Replacing residues in a nanobody against CheW

Target, chemotaxis protein CheW from Pseudomonadota: MSKGHDMTIDLGRYLQLYFEENEAYLRILDQQLDAQTNLQPANEGMRVAIRAAHSIKGSSGAFGFDEVVKLAQMLELVLRQVERQGTWMGADQLALCREAVVVLRQLLVLRRQGGTADTAEVEILSGHLAECLAEAPVTGV

Starting nanobody, numbered sequentially along the chain: QVQLVESGGGLVQAGGSLRLSCAASGSVPKYLFIGWYRQAPGKQRELVAAIGFYGTRLYADSVKGRFTLSRDNAKNTVYLQMNSLKPEDTAVYYCNVQTNGDYWGQGTQVTVSS

This is the structural model for those sequences.
């Protein structure tokens, strides 16, 4: 029996790998954000977290999961800002990033079960993350 | 050490309504994300709706426009208002809290008769 050239079977395998890899990236994000319990620098963890968010964005784009791409990009941008500044700009910024990770996980769950989500509320979360980027940096030397 | 208690399930005719509650107690984290899942006999558990601390609400397309989430942060309780119920909504409904670990309630049965 030769292996089929059925694009449907091949796409299903790539989708399974996508979900497995991105769930692992989300676990990495959970671990690194959990280690961020105050306004202290956490440079080692931030680079790993940034790469995980970037990878979720990139791989999700390949499957057209635009809601995942958009939220992952906003998370990545905030994490890069935190890395550049060397500190979190308050407890709410970290909490917004933690909520973004949980929402990303739930969006993947919906996509894995063959569905989609109403993304209007995800846009509200993205807006809160964008506010973090627009705020003037506090001098944290 | 989070305890979750679901309530509000029952038997209802198609087109009817039910309101489910999920009350969290114990060491409830400040930034609480609560999800509702359901499992019909012979099927895998599926996400139905979820709500985050900052008010982010997600709905599966199968329930969009019929189910509405709300939360009462003072009571650590999430409500799932289920309107226009269909026999396909028949399942055990579980609430889930996702923090540093996964916490699940014991479930509440919803049965929608035709």
């Amino acid at each position: 029996m030769s292996k089929g050239h059925d694009m449907t079977i091949d796409l299903g395998r790539y989708l399974q790998l996508y979900f497995e890899e991105n769930e692992a990236y989300l676990r990495i994000l959970d671990q690194q954000l959990d280690a961020q319990t105050n306004l202290q620098p956490a440079n080692e963890g931030m680079r790993v977290a940034i790469r995980a968010a970037h990878s979720i964005k990139g791989s999700s784009g390949a499957f057209g999961f635009d809601e995942v791409v958009k939220l992952a990009q906003m998370l990545e941008l905030v994490l890069r800002q935190v890395e550049r500044q060397g500190t979190w700009m308050g407890a709410d910024q970290l909490a917004l990033c933690r909520e973004a990770v949980v929402v990303l996980r739930q969006l993947l769950v919906l996509r894995r079960q063959g569905g989609t989500a109403d993304t209007a509320e995800v846009e509200i979360l993205s807006g809160h993350l964008a506010e973090c980027l627009a705020e003037a940096p506090v001098t944290g030397v | 050490q989070v305890q979750l208690v679901e309530s509000g399930g029952g038997l209802v005719q198609a087109g009817g309504s039910l309101r489910l509650s999920c009350a969290a107690s114990g060491s409830v984290p400040k930034y609480l994300f609560i999800g509702w899942y359901r499992q019909a006999p012979g099927k895998q558990r599926e996400l139905v709706a979820a709500i985050g601390f900052y008010g982010t609400r997600l709905y599966a397309d199968s329930v969009k426009g019929r189910f509405t989430l709300s939360r009462d942060n003072a009571k650590n309780t999430v409500y799932l208002q289920m309107n226009s119920l269909k026999p396909e909504d028949t399942a055990v409904y579980y609430c889930n809290v996702q923090t540093n670990g996964d916490y699940w309630g014991q479930g509440t049965q919803v049965t929608v008769s035709s």

All structures here are models, and whether a replacement strengthens, weakens or maintains binding is decided by calculation rather than measurement.

The first step makes three replacements in the nanobody's CDR2: G to K at position 52, Y to F at 54 and R to G at 57. Predicted affinity is far lower, and no reliable complex emerges. In the starting design, G52 lies at the edge of target E99, Y54 rests against target A95, L96 and E99, and R57 forms a salt bridge with target E121. Losing that bridge or crowding position 52 could each be responsible.

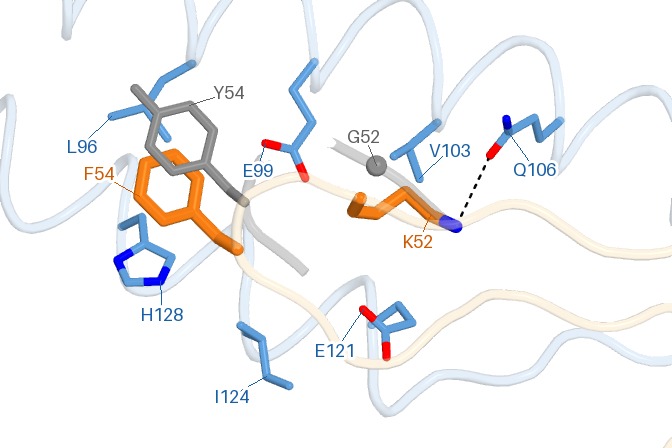
Y to F at 54 and G to K at 52 near target L96, E99 and V103, with old side chains gray, new ones orange and target residues blue. In every panel, a dashed line is a polar contact in that particular model; the text follows the consensus of the predictions, so the two can differ.

The next step changes L to F at position 58 in CDR2. It ranks much worse. The leucine nestles against target V103, Q106 and L107, whereas the phenylalanine variant cannot be placed with confidence. A rigid ring may not fit this largely hydrophobic patch.

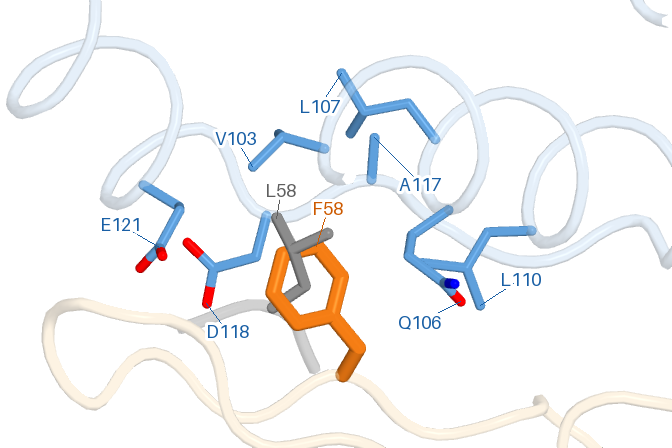
L to F at 58, with target V103, Q106, L107 and L110.

Also in CDR2, F to L at position 53 is predicted to be advantageous. The backbone hydrogen bond to target E99 survives, and leucine adds contacts with target R98 and V102, although nanobody Y54 loses touch with target L96. The smaller, more flexible side chain seems to settle against the helix more easily. This design becomes the current lead.

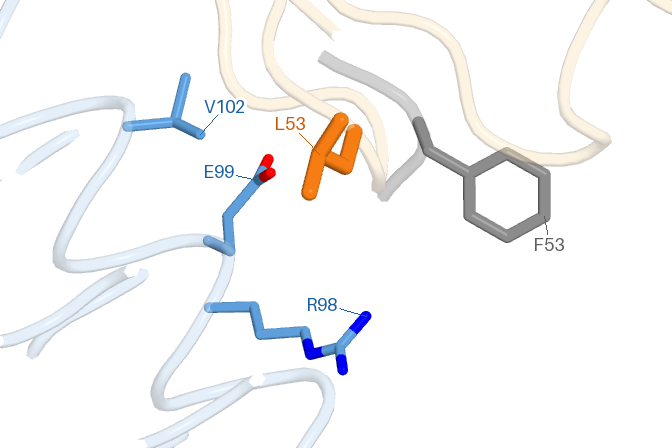
F to L at 53 beside target R98, E99 and V102, with the old binder overlaid on the new pose.

G to Y at position 52, L to I at 53 and R to Q at 57 are then tried together. The calculation strongly disfavors them and finds no dependable binding mode. Glutamine cannot preserve the salt bridge to target E121, and tyrosine adds bulk where glycine just skims target E99 and V102. Either could matter.

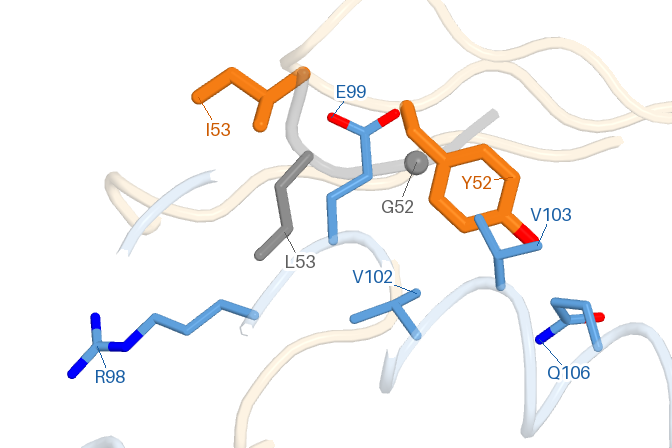
G to Y at 52 and L to I at 53, with target R98, E99 and V102.

On its own, Y to H at position 54 ranks worse than the current lead. Histidine keeps tyrosine's contacts with target A95 and E99 and adds a hydrogen bond to E99, while nanobody A50 loses contact with target Q106. An additional hydrogen bond does not guarantee a better rank, perhaps because polar groups must give up water to form it.

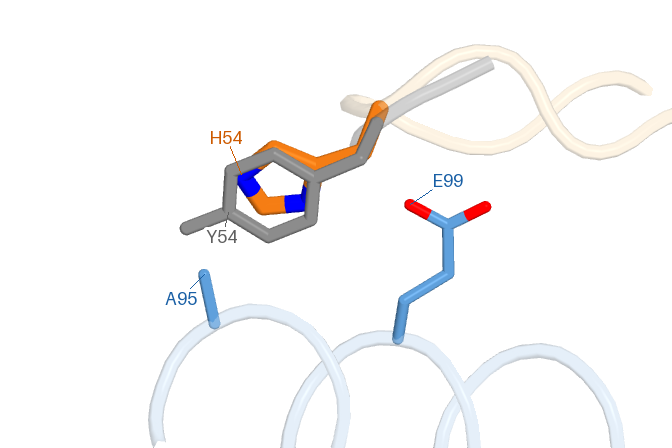
Y to H at 54, next to target A95 and E99.

The following step combines G to N at position 52, Y to W at 54 and T to W at 56. It is predicted to be severely damaging, leaving the complex unresolved. In the current lead, T56 hydrogen-bonds to target E99 and fits against target V103 and E121. Two tryptophans and a filled glycine site may be more than this loop can accommodate.

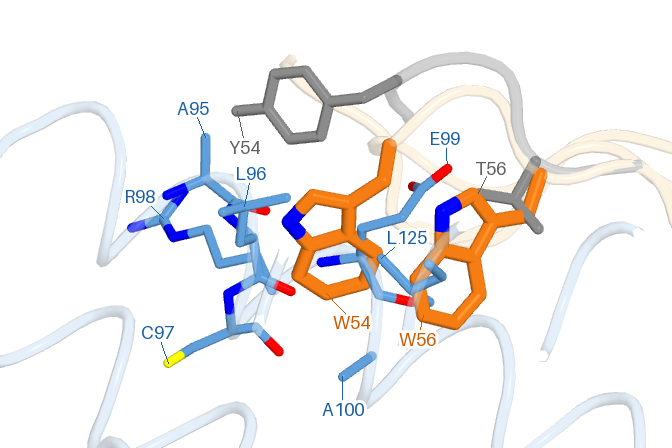
T to W at 56 and Y to W at 54, overlaid on the earlier pose near target A95, L96, E99 and L125.

Next come F to L at position 33 in CDR1, Y to H at 54 and N to R at 100 in CDR3. Predicted affinity is higher. The nanobody repositions, and L33 reaches target V103 as well as V102 and Q106, which the phenylalanine already touched. H54 hydrogen-bonds to target E99 and now lies against L96 and H128 instead of A95. Nanobody L32 gains target R98 and V102, and framework Y37 picks up a hydrogen bond to Q106.

There are costs: nanobody A50, L53 and G55 each lose an interaction, and R100 brings a positive charge near target R98, where asparagine had no lasting contact. No single replacement can take the credit, but histidine's poorer showing alone suggests that its value depends on its surroundings. All three are carried into the current lead.

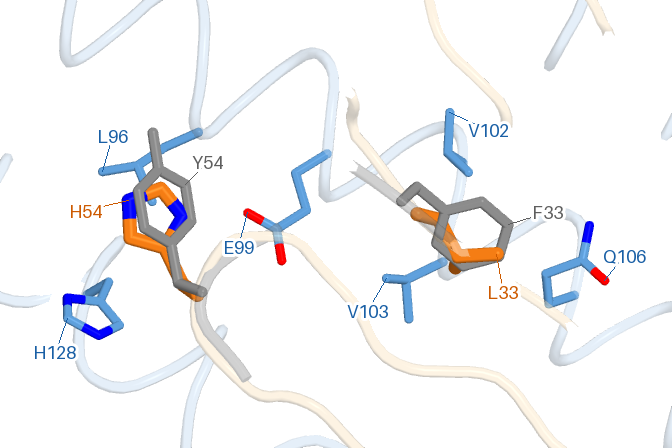
Y to H at 54 and F to L at 33 with target L96, E99, V102, V103, Q106 and H128, the old binder overlaid on the new pose.

G to L at position 52, R to E at 57 and R to K at 100 together rank far worse. No trustworthy pose is found. R57 only grazes target E121 in the current lead, but glutamate there could repel it. Leucine may crowd position 52, and lysine retains the positive charge that sat near target R98.

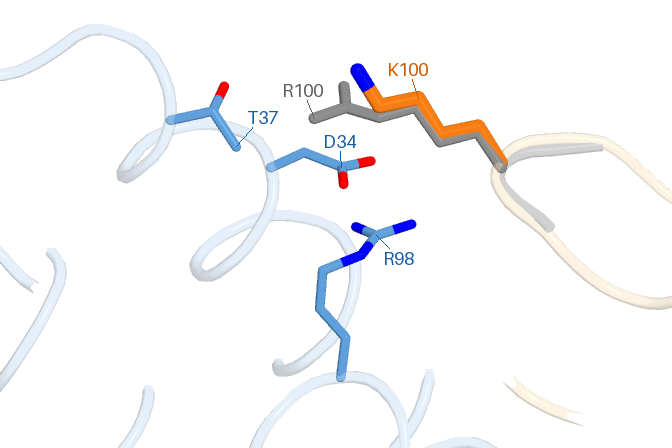
R to K at 100, overlaid on the earlier pose near target D34, T37 and R98.

Another step brings L to H at position 33, R to K at 57 and L to Y at 58. It is heavily disfavored by the calculation, with no credible docking arrangement. L33 covers target V102, V103 and Q106, while L58 now meets Q106, L107 and L110. Rings with polar groups plausibly suit these surfaces less well than leucines do.

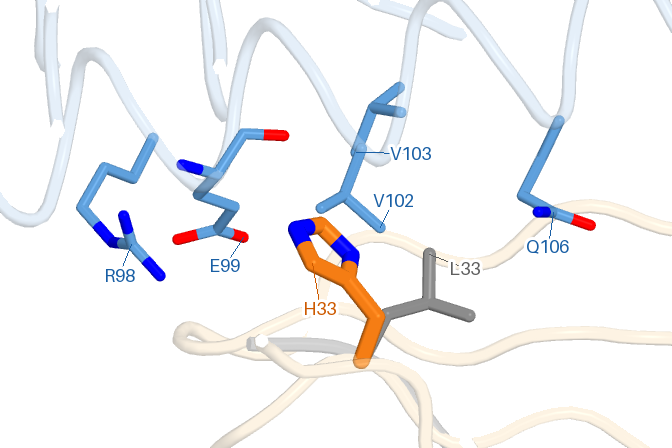
L to H at 33, overlaid on the earlier pose near target V102, V103 and Q106.

The single replacement L to A at position 58 gives much lower predicted affinity. The model no longer settles on a complex. Alanine is probably too short to cover target Q106, L107 and L110. Since phenylalanine also fares badly here, the site appears to need a particular size and shape as well as hydrophobicity.

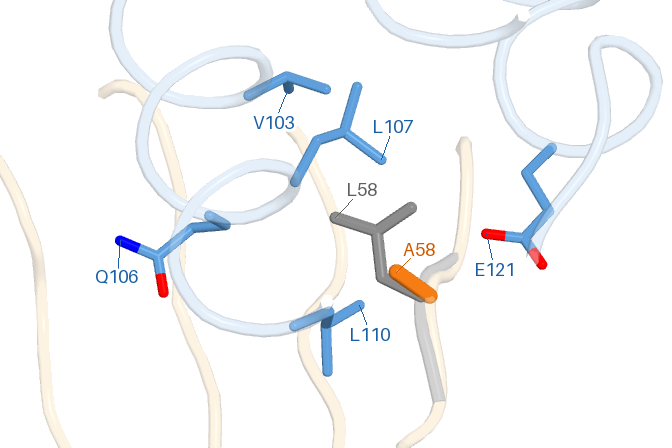
L to A at 58, overlaid on the earlier pose near target Q106, L107 and L110.

L to I at position 53 is predicted to be tolerated, ranking about level. Both residues make the backbone hydrogen bond to target E99, and isoleucine also leans against that residue. An interaction made through the main chain plausibly allows such a conservative swap. The current lead keeps leucine.

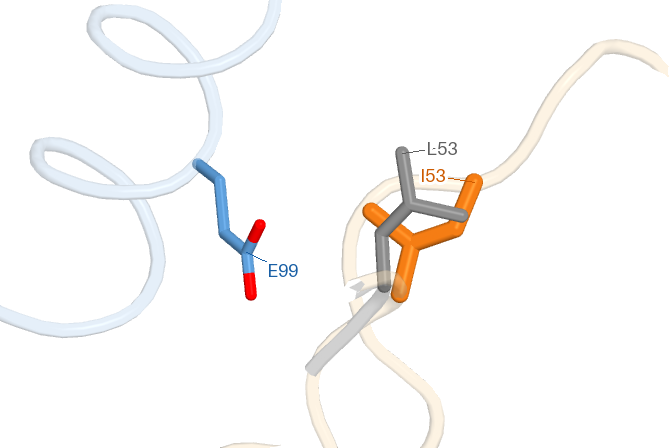
L to I at 53, beside target E99.

L to F at position 33, T to I at 56 and L to F at 58 come next. The variant ranks far worse and has no convincing pose. T56 has only glancing contacts with target V103, E121, I124 and L125, while both leucines are well engaged. Phenylalanine at 58 was already very damaging alone in an earlier design, making it the likeliest cause.

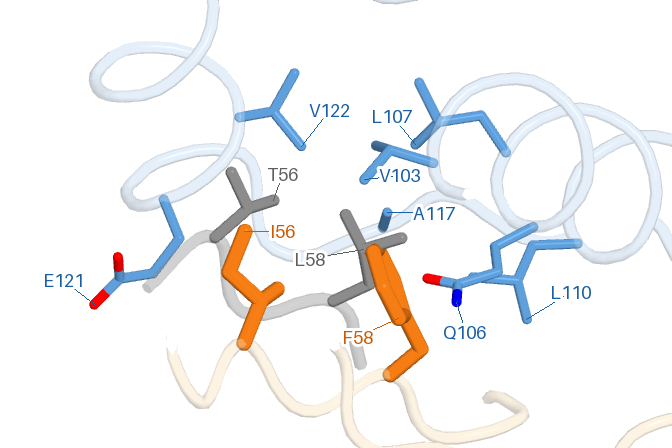
L to F at 58 and T to I at 56, with target V103, Q106, L107, L110 and E121.

Within CDR2, L to N at position 53, T to V at 56 and R to T at 57 together lower predicted affinity. N53 retains the backbone bond to target E99, V56 sits more firmly against target V103 and L125, and T57, like the arginine, only brushes target E121. These contacts do not explain the decline.

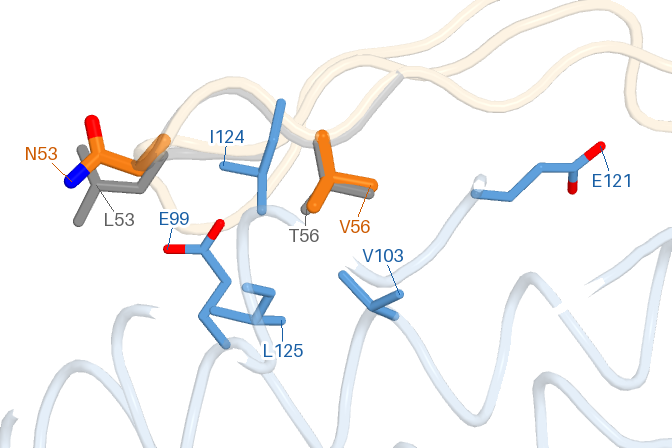
T to V at 56 and L to N at 53, with target E99, V103 and L125.

In CDR1, L to A at position 32 leaves predicted affinity essentially unchanged. Alanine gives up leucine's contacts with target R98, E99 and V102, and nanobody residues 53 and 54 lose their backbone bonds to E99. However, neighboring Y31 takes over the same three target residues, which probably compensates. The current lead retains L32.

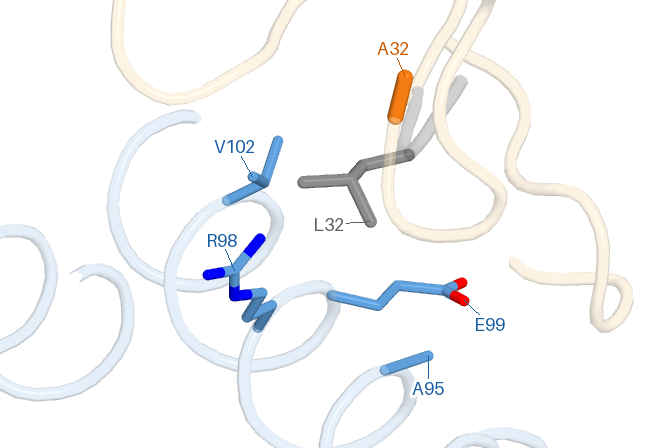
L to A at 32, near target R98, E99 and V102.

A further step joins L to N at position 33, G to L at 55 and R to Q at 100. It is predicted to be highly damaging. The nanobody shifts, and N33 holds only target V102, losing V103 and Q106. L55 and Q100 make marginal contacts. Nanobody L32 leaves target R98 and V102, and Y37 loses its bond to Q106. New contacts with target A95 and Q106 apparently cannot make up for this.

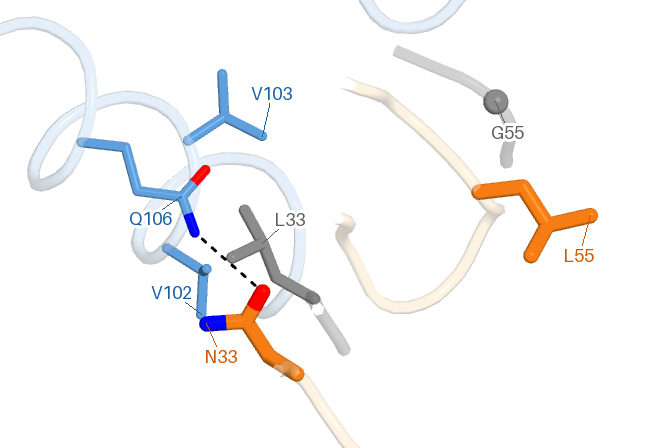
L to N at 33 and G to L at 55, with target V102, V103 and Q106.

G to W at position 55, Q to V at 98 and R to E at 100 are strongly disfavored as a set. Nanobody W55 and V98 hardly engage the target, and E100 forms no stable interaction despite being opposite in charge to target R98. The binding mode changes: nanobody A50, I51 and L53 gain contacts, but L32 loses target R98 and V102, and L33 loses V103. That weakened CDR1 grip may explain the drop.

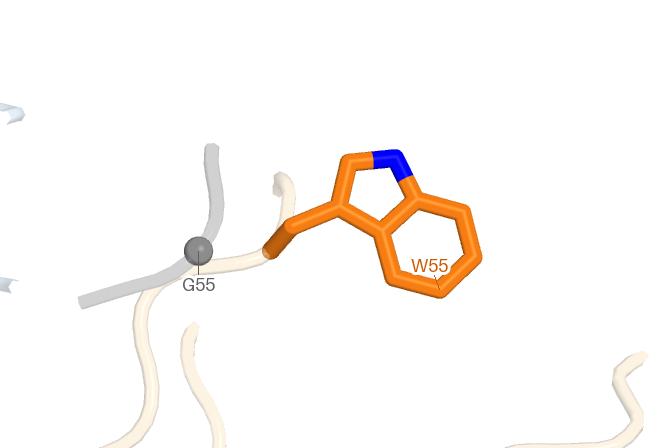
G to W at 55, with no target residue close enough to be drawn.

The best design overall carries F to L at 33, F to L at 53, Y to H at 54 and N to R at 100. It ranks far better than the start and has a confidently predicted interface.

Final nanobody: QVQLVESGGGLVQAGGSLRLSCAASGSVPKYLLIGWYRQAPGKQRELVAAIGLHGTRLYADSVKGRFTLSRDNAKNTVYLQMNSLKPEDTAVYYCNVQTRGDYWGQGTQVTVSS

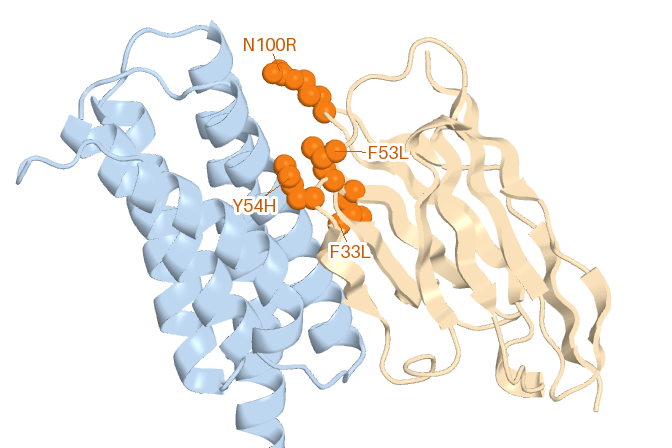
The final complex, with the target pale blue, the binder pale orange and side chains that differ from the start as orange spheres.

The predictions favor a binder that covers the target helix from R98 to L110 with medium-sized aliphatic side chains. The clearest preference is leucine at nanobody position 58, against target Q106, L107 and L110. Leucine at 33, over target V102, V103 and Q106, is supported only in combination. Position 53 accepts leucine or isoleucine, and position 32 can shrink when Y31 fills in.

Polar interactions surround this core. Target E99 takes hydrogen bonds from the backbone at 53 and from H54, a residue favored only alongside other replacements. In the nanobody framework, Y37 bonds to target Q106, L47 covers V109 and L110, D61 bonds to T116 and K64 pairs with E121, though none of these was varied.

The calculations argue against a ring or a very small side chain at 58. More tentatively, since these were tried only in groups, they discourage replacing the glycines at 52 and 55, changing T56 or R57, and putting polar residues at 33. Removing the like charge at 100 brings no predicted gain in the combinations tried.